The target was a MaoC-like domain-containing protein.

Target sequence: MSYAAGEALPPFVIESVSPDAMKQWAVFLADPNPIHLNVEVVKAKGLGDRVINQGPINVAYMMNMLMAAFPDGRIERMESRFLDNVYGGEKAVVSGTVTAVDGDRIDCAVQLDVDGRGTVNSATATIELTR

Starting nanobody, numbered sequentially along the chain: EVQLQASGGGFVQPGGSLRLSCAASGATNRVALIGWFRQAPGKEREFVSAIFWDGVNLHYYADSVKGRFTISRDNSKNTVYLQMNSLRAEDTATYYCAWGDITPFSIDWDYWGQGTQVTVSS

Folding the sequences together gives this model.
């Protein structure tokens, strides 16, 4: 698949952010913050009434979109910026654009948007197409 | 199909160091973690450390090894390393490397290497 600079990548939709995925990630992240697993803590902190995604899950959504768009490539570099929380049950969409093409190297801008709340995560990435 | 070859185990005194290697072949260009688990006799297998396979520089450690173990990746050799410092008797186990495909819903640890024995004894 070939994309030109300025071209939009196919979006990747998360119909409902999964609290079950948060439980699986908690095993490996060693993240003691209970806002990812315990709704009562989220409420007590004034953050709403749904658990909050760990940051690496947001990154993984964006990585999955890139790998779907570039099945013959790999992510050489990715830097992300966390802008807002992502809550269990929300619909999120990853979208992206090609910002540069240099032979087998593709630069992309990527964002994770939540329905009704706008962009919650952004990233830049470099894809190396495999030969 | 991913195939993993773990090596580098051995006998070491408490306080010593070892470096484990996990060479991957047949790896896909998919979102994945490559990681280390260990199992001591009579205990359940436990997570030790993991790193993203591709160019995202994020890595994870179990609390019991933080500050003592370091995971790293050499893309030119398709190999992940676990540098184990300040080893203790409780680190004695068979160490396994594993490949975990990542979806929005799960980490699927479906591919495992052969174990390599680490023994920490005076």
């Amino acid at each position: 698949m070939s994309y030109a600079a300025g071209e939009a990548l196919p979006p990747f939709v998360i119909e409902s952010v999964s609290p079950d995925a948060m439980k699986q990630w908690a095993v490996f992240l060693a993240d003691p913050n209970p806002i990812h697993l315990n709704v009562e803590v989220v409420k007590a902190k004034g953050l709403g009434d749904r658990v909050i995604n760990q940051g690496p899950i947001n990154v993984a959504y964006m990585m999955n979109m890139l790998m779907a768009a570039f099945p013959d490539g790999r992510i050489e570099r990715m830097e992300s910026r966390f802008l807002d929380n992502v809550y269990g049950g929300e619909k999120a969409v990853v979208s992206g654009t090609v910002t540069a093409v240099d032979g087998d190297r593709i630069d992309c801008a990527v964002q994770l948007d939540v329905d009704g709340r706008g962009t919650v995560n952004s990233a830049t990435a470099t894809i190396e197409l495999t030969r | 199909e991913v195939q993993l070859q773990a090596s580098g185990g051995g006998f070491v005194q408490p306080g010593g160091s070892l470096r484990l290697s996990c060479a991957a072949s047949g790896a896909t260009n998919r979102v994945a973690l490559i990681g280390w688990f260990r199992q001591a006799p009579g205990k359940e297998r436990e997570f030790v450390s993991a790193i993203f396979w591709d160019g995202v520089n994020l890595h994870y450690y179990a609390d019991s090894v933080k500050g003592r173990f370091t995971i790293s990746r050499d893309n030119s050799k398709n190999t992940v390393y676990l540098q184990m410092n300040s080893l203790r008797a409780e680190d004695t186990a068979t160490y396994y490397c594993a490949w975990g495909d990542i979806t929005p819903f799960s980490i699927d640890w479906d591919y495992w290497g052969q174990g390599t024995q680490v023994t920490v004894s005076s």

All structures and binding changes were computed, not measured.

## Round 1: S106P

Binder S106, in CDR3, only grazed target Q24. S106P gave a worse predicted binder. The variant could not be placed on the target with confidence, possibly because proline restricted the backbone of the loop.

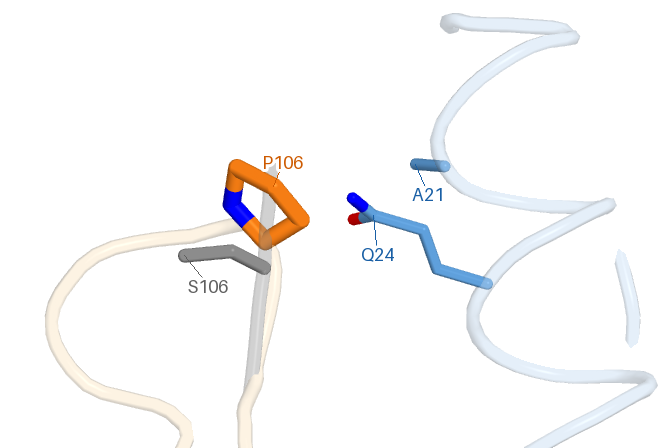
S106P near target A21 and Q24, with the old side chain gray, the new one orange and target residues blue. Throughout, dashed lines are the polar contacts of just the one model drawn; some don't hold up in repeat predictions, and the text doesn't count them.

## Round 2: T103Y

Binder T103, also in CDR3, made slight contact with target N64. T103Y made predicted binding weaker. No reliable pose emerged, and there may have been too little room for an aromatic ring.

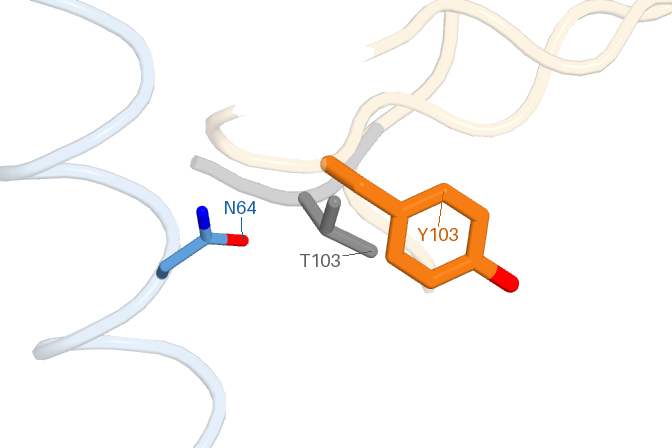
T103Y beside target N64.

## Round 3: S106T

This swap added a methyl group to binder S106, at the edge of target Q24. With S106T in place, the target was predicted to be engaged worse than by the running best. The binding geometry was uncertain. Since the hydroxyl remained, branching next to the backbone may have been the problem.

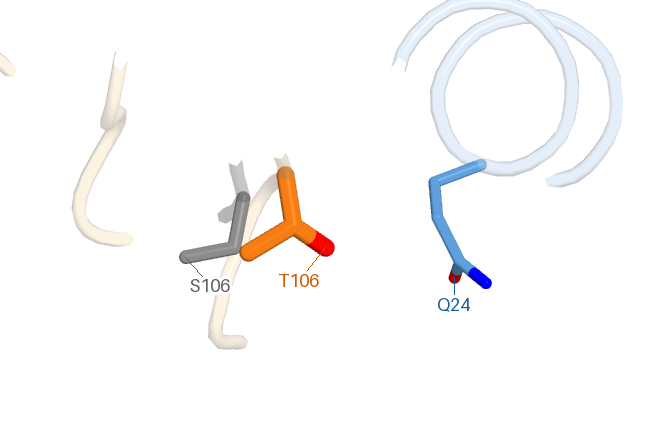
S106T beside target Q24.

## Round 4: N29Y/S106T

Binder N29, in CDR1, brushed target M67, P71, D72, G73, R74 and T130, while binder S106 lay by target Q24. When N29Y/S106T was introduced into the running best, modelled binding declined. There was no dependable structure to inspect. S106T had already been unfavorable alone, so the tyrosine's own effect stayed unclear.

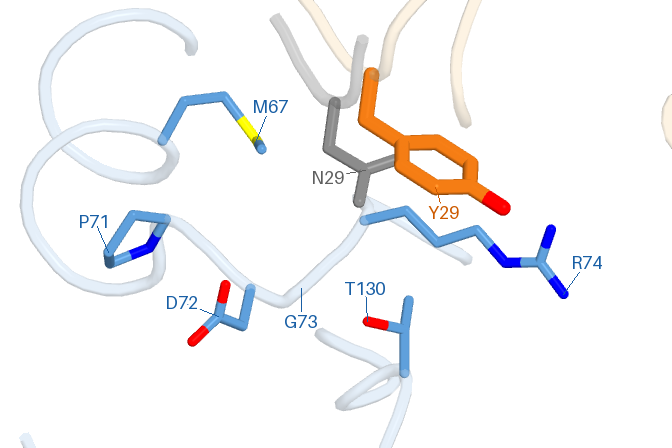
N29Y among target M67, P71, D72, G73, R74 and T130.

## Round 5: I102M/P104L

In the binder's CDR3, I102 rested against target W25, and P104 against target F12 and Y61. I102M/P104L was a predicted regression from the running best. Its contacts could not be assigned reliably. A longer side chain at 102 or loss of the rigid proline could have disturbed the fit against these aromatic rings.

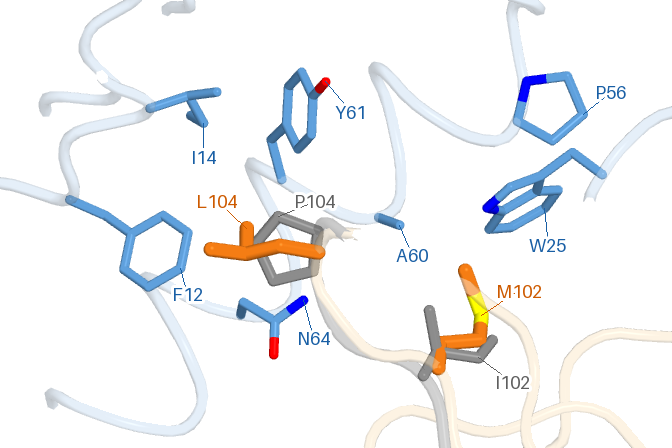
I102M/P104L with target F12, I14, W25, P56, A60, Y61 and N64.

## Round 6: I102V

This swap trimmed one carbon from binder I102, which leaned on target W25. The I102V variant was predicted to bind more tightly than the running best, until then the starting design, and replaced it. V102 still met target W25, and its backbone gained a hydrogen bond to target N64. The smaller side chain probably let the loop settle closer while staying hydrophobic.

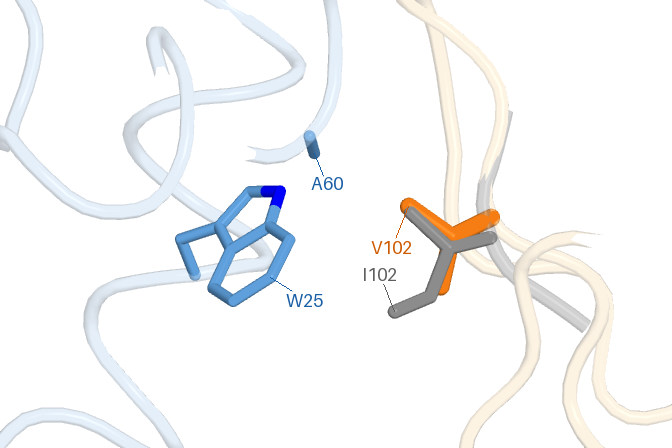
I102V with target W25 and A60.

## Round 7: S106E

Here binder S106, lightly touching target Q24, took on a negative charge. S106E gave essentially no change in predicted binding and was not kept. E106 only skimmed target A21 and Q24, and binder N29 stopped packing against target G73. Unlike proline and threonine, glutamate is flexible and unbranched near the backbone, which may explain why it was tolerated, although it was also the only one tried alongside V102.

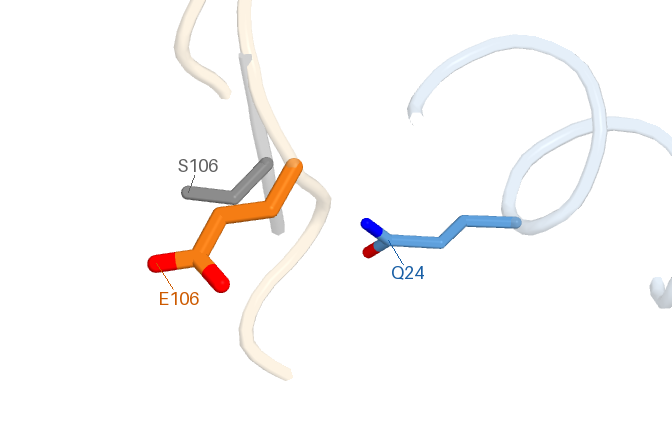
S106E beside target Q24.

## Round 8: T103E

Glutamate next replaced binder T103, a marginal neighbor of target N64. T103E made computed binding much weaker, with no trustworthy pose. Both an aromatic and an acidic replacement had now fared badly, suggesting that this CDR3 position needed a compact residue.

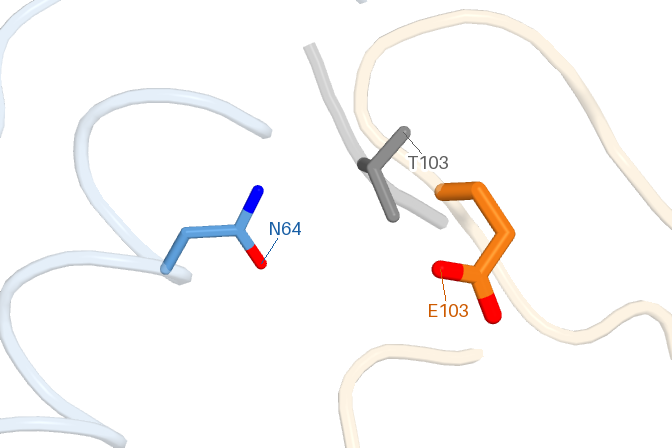
T103E beside target N64.

## Round 9: V31A/I107V

Binder V31, in CDR1, sat against M63, N64 and M67 on a target helix. Binder I107, in CDR3, contacted target W25 and F28 and made a backbone hydrogen bond to target Q24. With V31A/I107V in place, predicted engagement was far worse than with the running best. No pose was convincing. Both swaps removed carbon from hydrophobic contacts and may have left gaps, but their effects could not be separated.

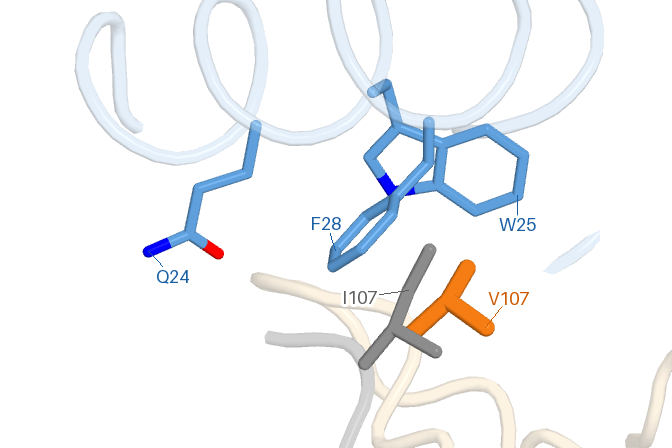
I107V with target Q24, W25 and F28.

## Round 10: D54H

Binder D54, in CDR2, made only glancing contact with target M63, M67, R74 and I75. When D54H was introduced into the running best, predicted binding improved, and the swap was kept.

H54 packed against target M67, R74 and I75 and hydrogen-bonded to the I75 backbone. Binder N29 traded packing on target G73 for a hydrogen bond to the backbone of target P71. Binder V56 reached target V59, while binder V102 lost its packing against target W25. A largely neutral ring probably suited this mostly nonpolar patch better than a short carboxylate.

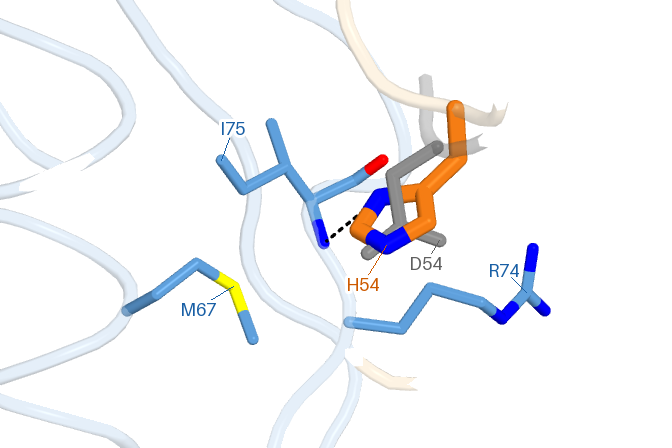
D54H with target M67, R74 and I75.

## Round 11: W109L

Binder W109, in CDR3, lay against target F28. W109L was a computed improvement on the running best and was carried forward.

L109 kept that contact, and binder L33 joined it on target F28. Binder F47 gained target A30, and binder F52 shifted from target W25 to P56. Binder N29 lost its bond to target P71, and binder H54 its packing on target M67. Removing the bulky indole may have let neighboring side chains close around target F28.

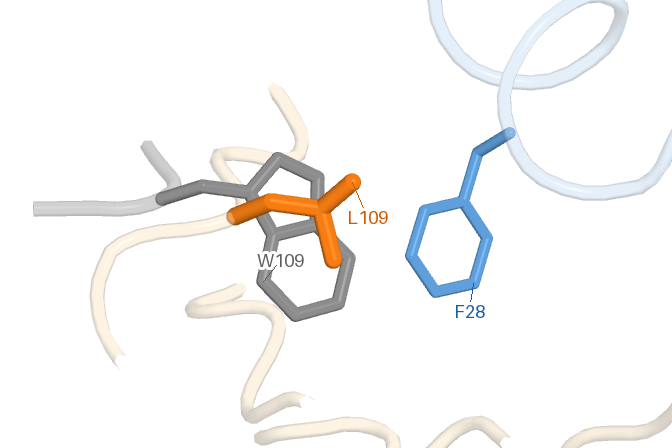
W109L beside target F28.

## Round 12: V31Q/F52S

Binder V31 contacted target M63, N64 and M67, and binder F52, in CDR2, contacted target P56 and M63. The V31Q/F52S variant was predicted to bind far less tightly than the running best. Its placement was unresolved. Two polar replacements probably stripped the hydrophobic cover from target M63, though either might have caused most of the loss.

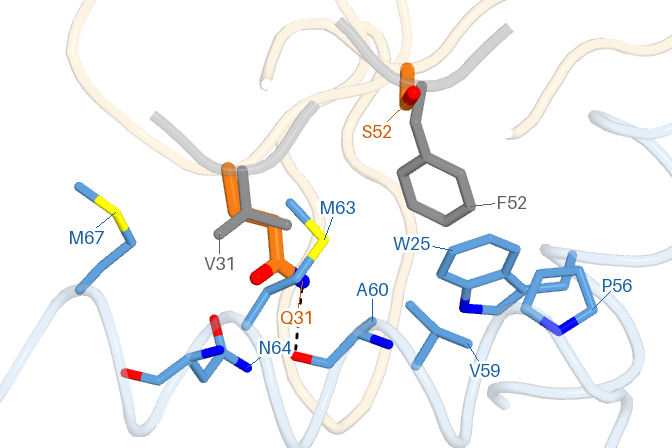
V31Q/F52S with target W25, P56, V59, A60, M63, N64 and M67.

## Round 13: L33M/H54M

Binder L33, in CDR1, pressed on target W25 and F28. Binder H54 touched target R74 and I75 and hydrogen-bonded to the latter's backbone. L33M/H54M gave a better predicted binder, which became the running best.

M33 retained both aromatic partners, and M54 packed against target M67 and I75 without the hydrogen bond. Binder A50 gained target F28, and binder F52 regained target W25. The backbone bond from binder G55 to target M78 disappeared, as did packing of binder L58 on target V59. Flexible methionines may have fitted these nonpolar surfaces well enough to offset the losses, but neither was tested alone.

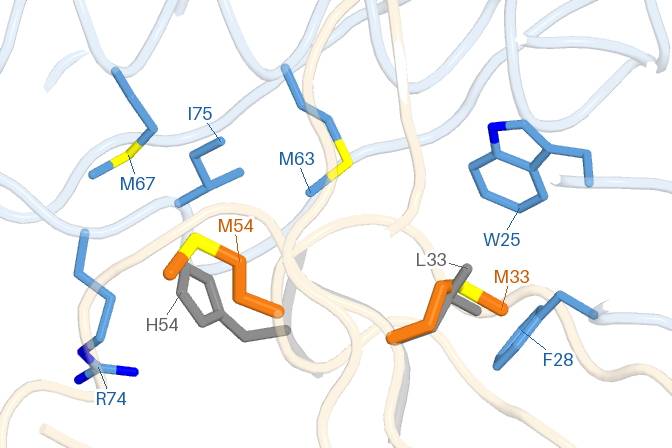
L33M/H54M with target W25, F28, M63, M67, R74 and I75.

## Round 14: L58S/F105D

Binder L58, in CDR2, now scarcely reached target V59, and binder F105, in CDR3, skirted target S16, S18, A21 and Q24. L58S/F105D made predicted binding stronger, and both swaps were retained.

S58 had no consistent target contact, and D105 only grazed target S18, A21 and Q24. The gains lay elsewhere: binder N29 and V102 recovered their hydrogen bonds to target P71 and N64, respectively, and binder F52 added target A60. Binder V31 lost its packing on target N64. Polar residues plausibly suited these peripheral sites better than underused hydrophobic ones, though the credit belonged to the pair.

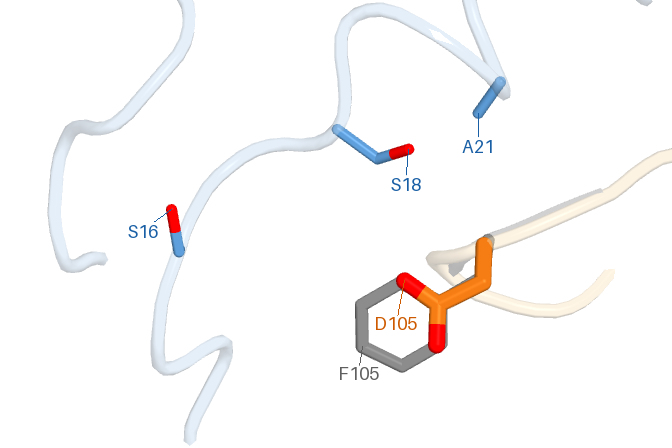
F105D with target S16, S18 and A21.

## Round 15: V31L

This swap lengthened binder V31, which nestled against target M63 and M67. With V31L in place, modelled engagement was far worse than with the running best. L31 packed against target M63 and N64 instead. The binder lost the hydrogen bonds from N29 to target P71 and from V102 to target N64, along with F52's contact with target A60. The larger side chain probably pushed the surrounding loops out of position.

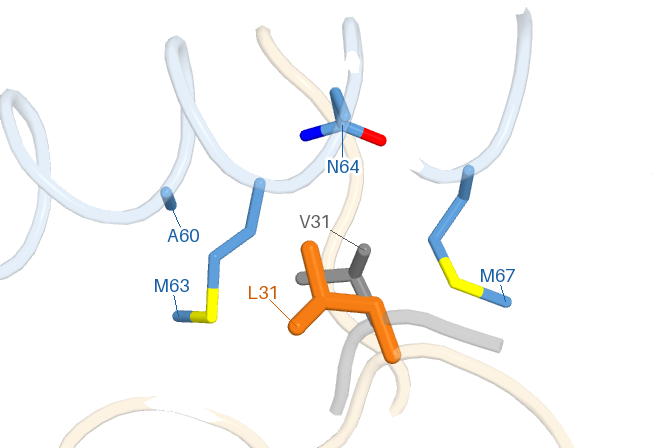
V31L with target A60, M63, N64 and M67.

## Round 16: N57S/D108E

Binder N57, in CDR2, made faint contact with target M78, as did binder D108, in CDR3, with target Q24. When N57S/D108E was introduced into the running best, predicted binding declined sharply.

Binder S57 and G55 both gained hydrogen bonds to the backbone of target M78, binder V31 regained target N64, and E108 had no lasting partner. However, binder V56, V102 and P104 lost their respective interactions with target V59, N64 and I14. Closer pairing with the target strand may have cost the fit elsewhere, but which swap was responsible remained unknown.

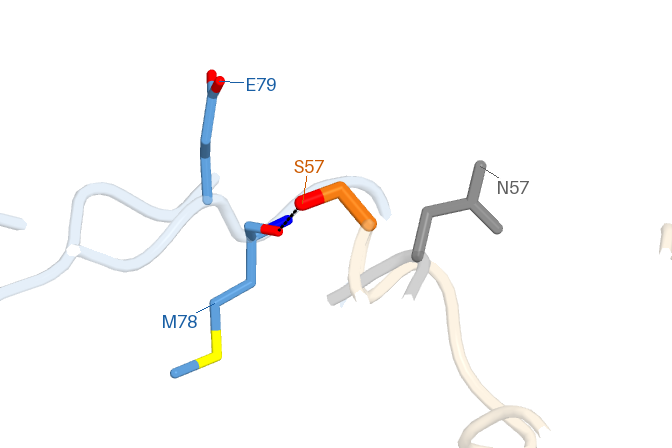
N57S with target M78 and E79.

## Round 17: N29D

Binder N29 hydrogen-bonded to the backbone of target P71 and G73. N29D was a large predicted regression from the running best. D29 made neither bond and merely brushed target M67. Binder V56, V102 and P104 also lost interactions with target V59, N64 and F12, respectively. The asparagine amide likely donated hydrogen bonds to backbone carbonyls, which a carboxylate cannot do.

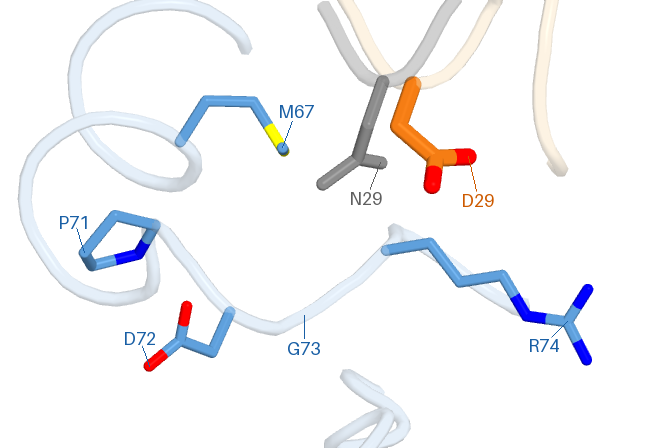
N29D with target M67, P71, D72, G73 and R74.

## Round 18: D105N

This swap removed the charge from binder D105, on the fringe of target S18, A21 and Q24. The D105N variant was predicted to bind much less tightly than the running best. N105 grazed the same residues, so local contacts did not explain the drop. Farther away, binder V31 gained target N64, while binder N29, V102 and P104 lost their respective interactions with target P71, N64 and I14. The charge may have helped position CDR3 indirectly.

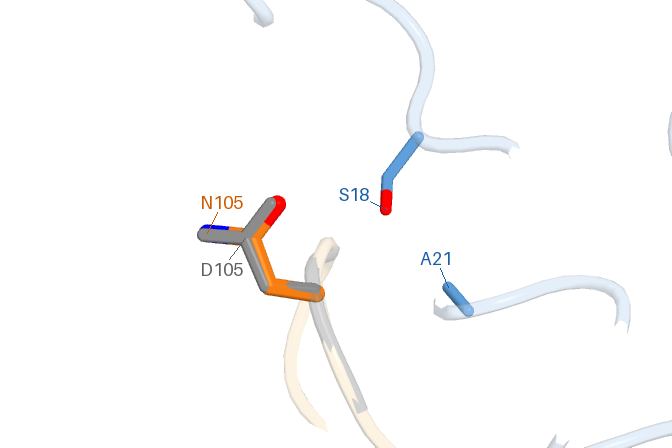
D105N with target S18 and A21.

## The overall best

The best design came from round 14 and carried L33M/D54M/L58S/I102V/F105D/W109L. It was predicted to bind far better than the start, with a confidently modelled interface.

Final sequence: EVQLQASGGGFVQPGGSLRLSCAASGATNRVAMIGWFRQAPGKEREFVSAIFWMGVNSHYYADSVKGRFTISRDNSKNTVYLQMNSLRAEDTATYYCAWGDVTPDSIDLDYWGQGTQVTVSS

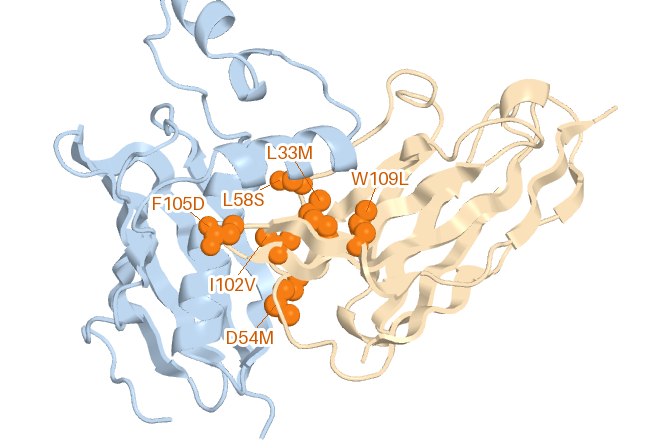
The final complex, with the target pale blue, the binder pale orange and side chains that differ from the start as orange spheres.

## What the predictions favored

The predictions favored closely fitted hydrophobic side chains over the target's helices. Binder M33, F37, A50, I107 and L109 surrounded target F28, while binder M33, F52, V102 and I107 covered target W25. Binder V31, F52 and M54 shared target M63 and M67, and binder P104 met target F12, I14 and Y61. More bulk was not reliably better: valine was preferred to isoleucine at 102 and to leucine at 31, and leucine to tryptophan at 109.

The favored polar contacts ran from binder N29 to the backbone of target P71 and G73, and from the backbones of binder G55, V102 and I107 to target I75, N64 and Q24, respectively. At the binder's rim, the predictions favored a compact T103, an acidic D105, and serine or glutamate at 106, despite their light contacts.

Binder changes to avoid were aspartate at 29 or 54, larger residues at 31 or 103, asparagine at 105, and proline or threonine at 106. The predictions also disfavored I102M/P104L, V31A/I107V, V31Q/F52S and N57S/D108E, though these were tested only as pairs.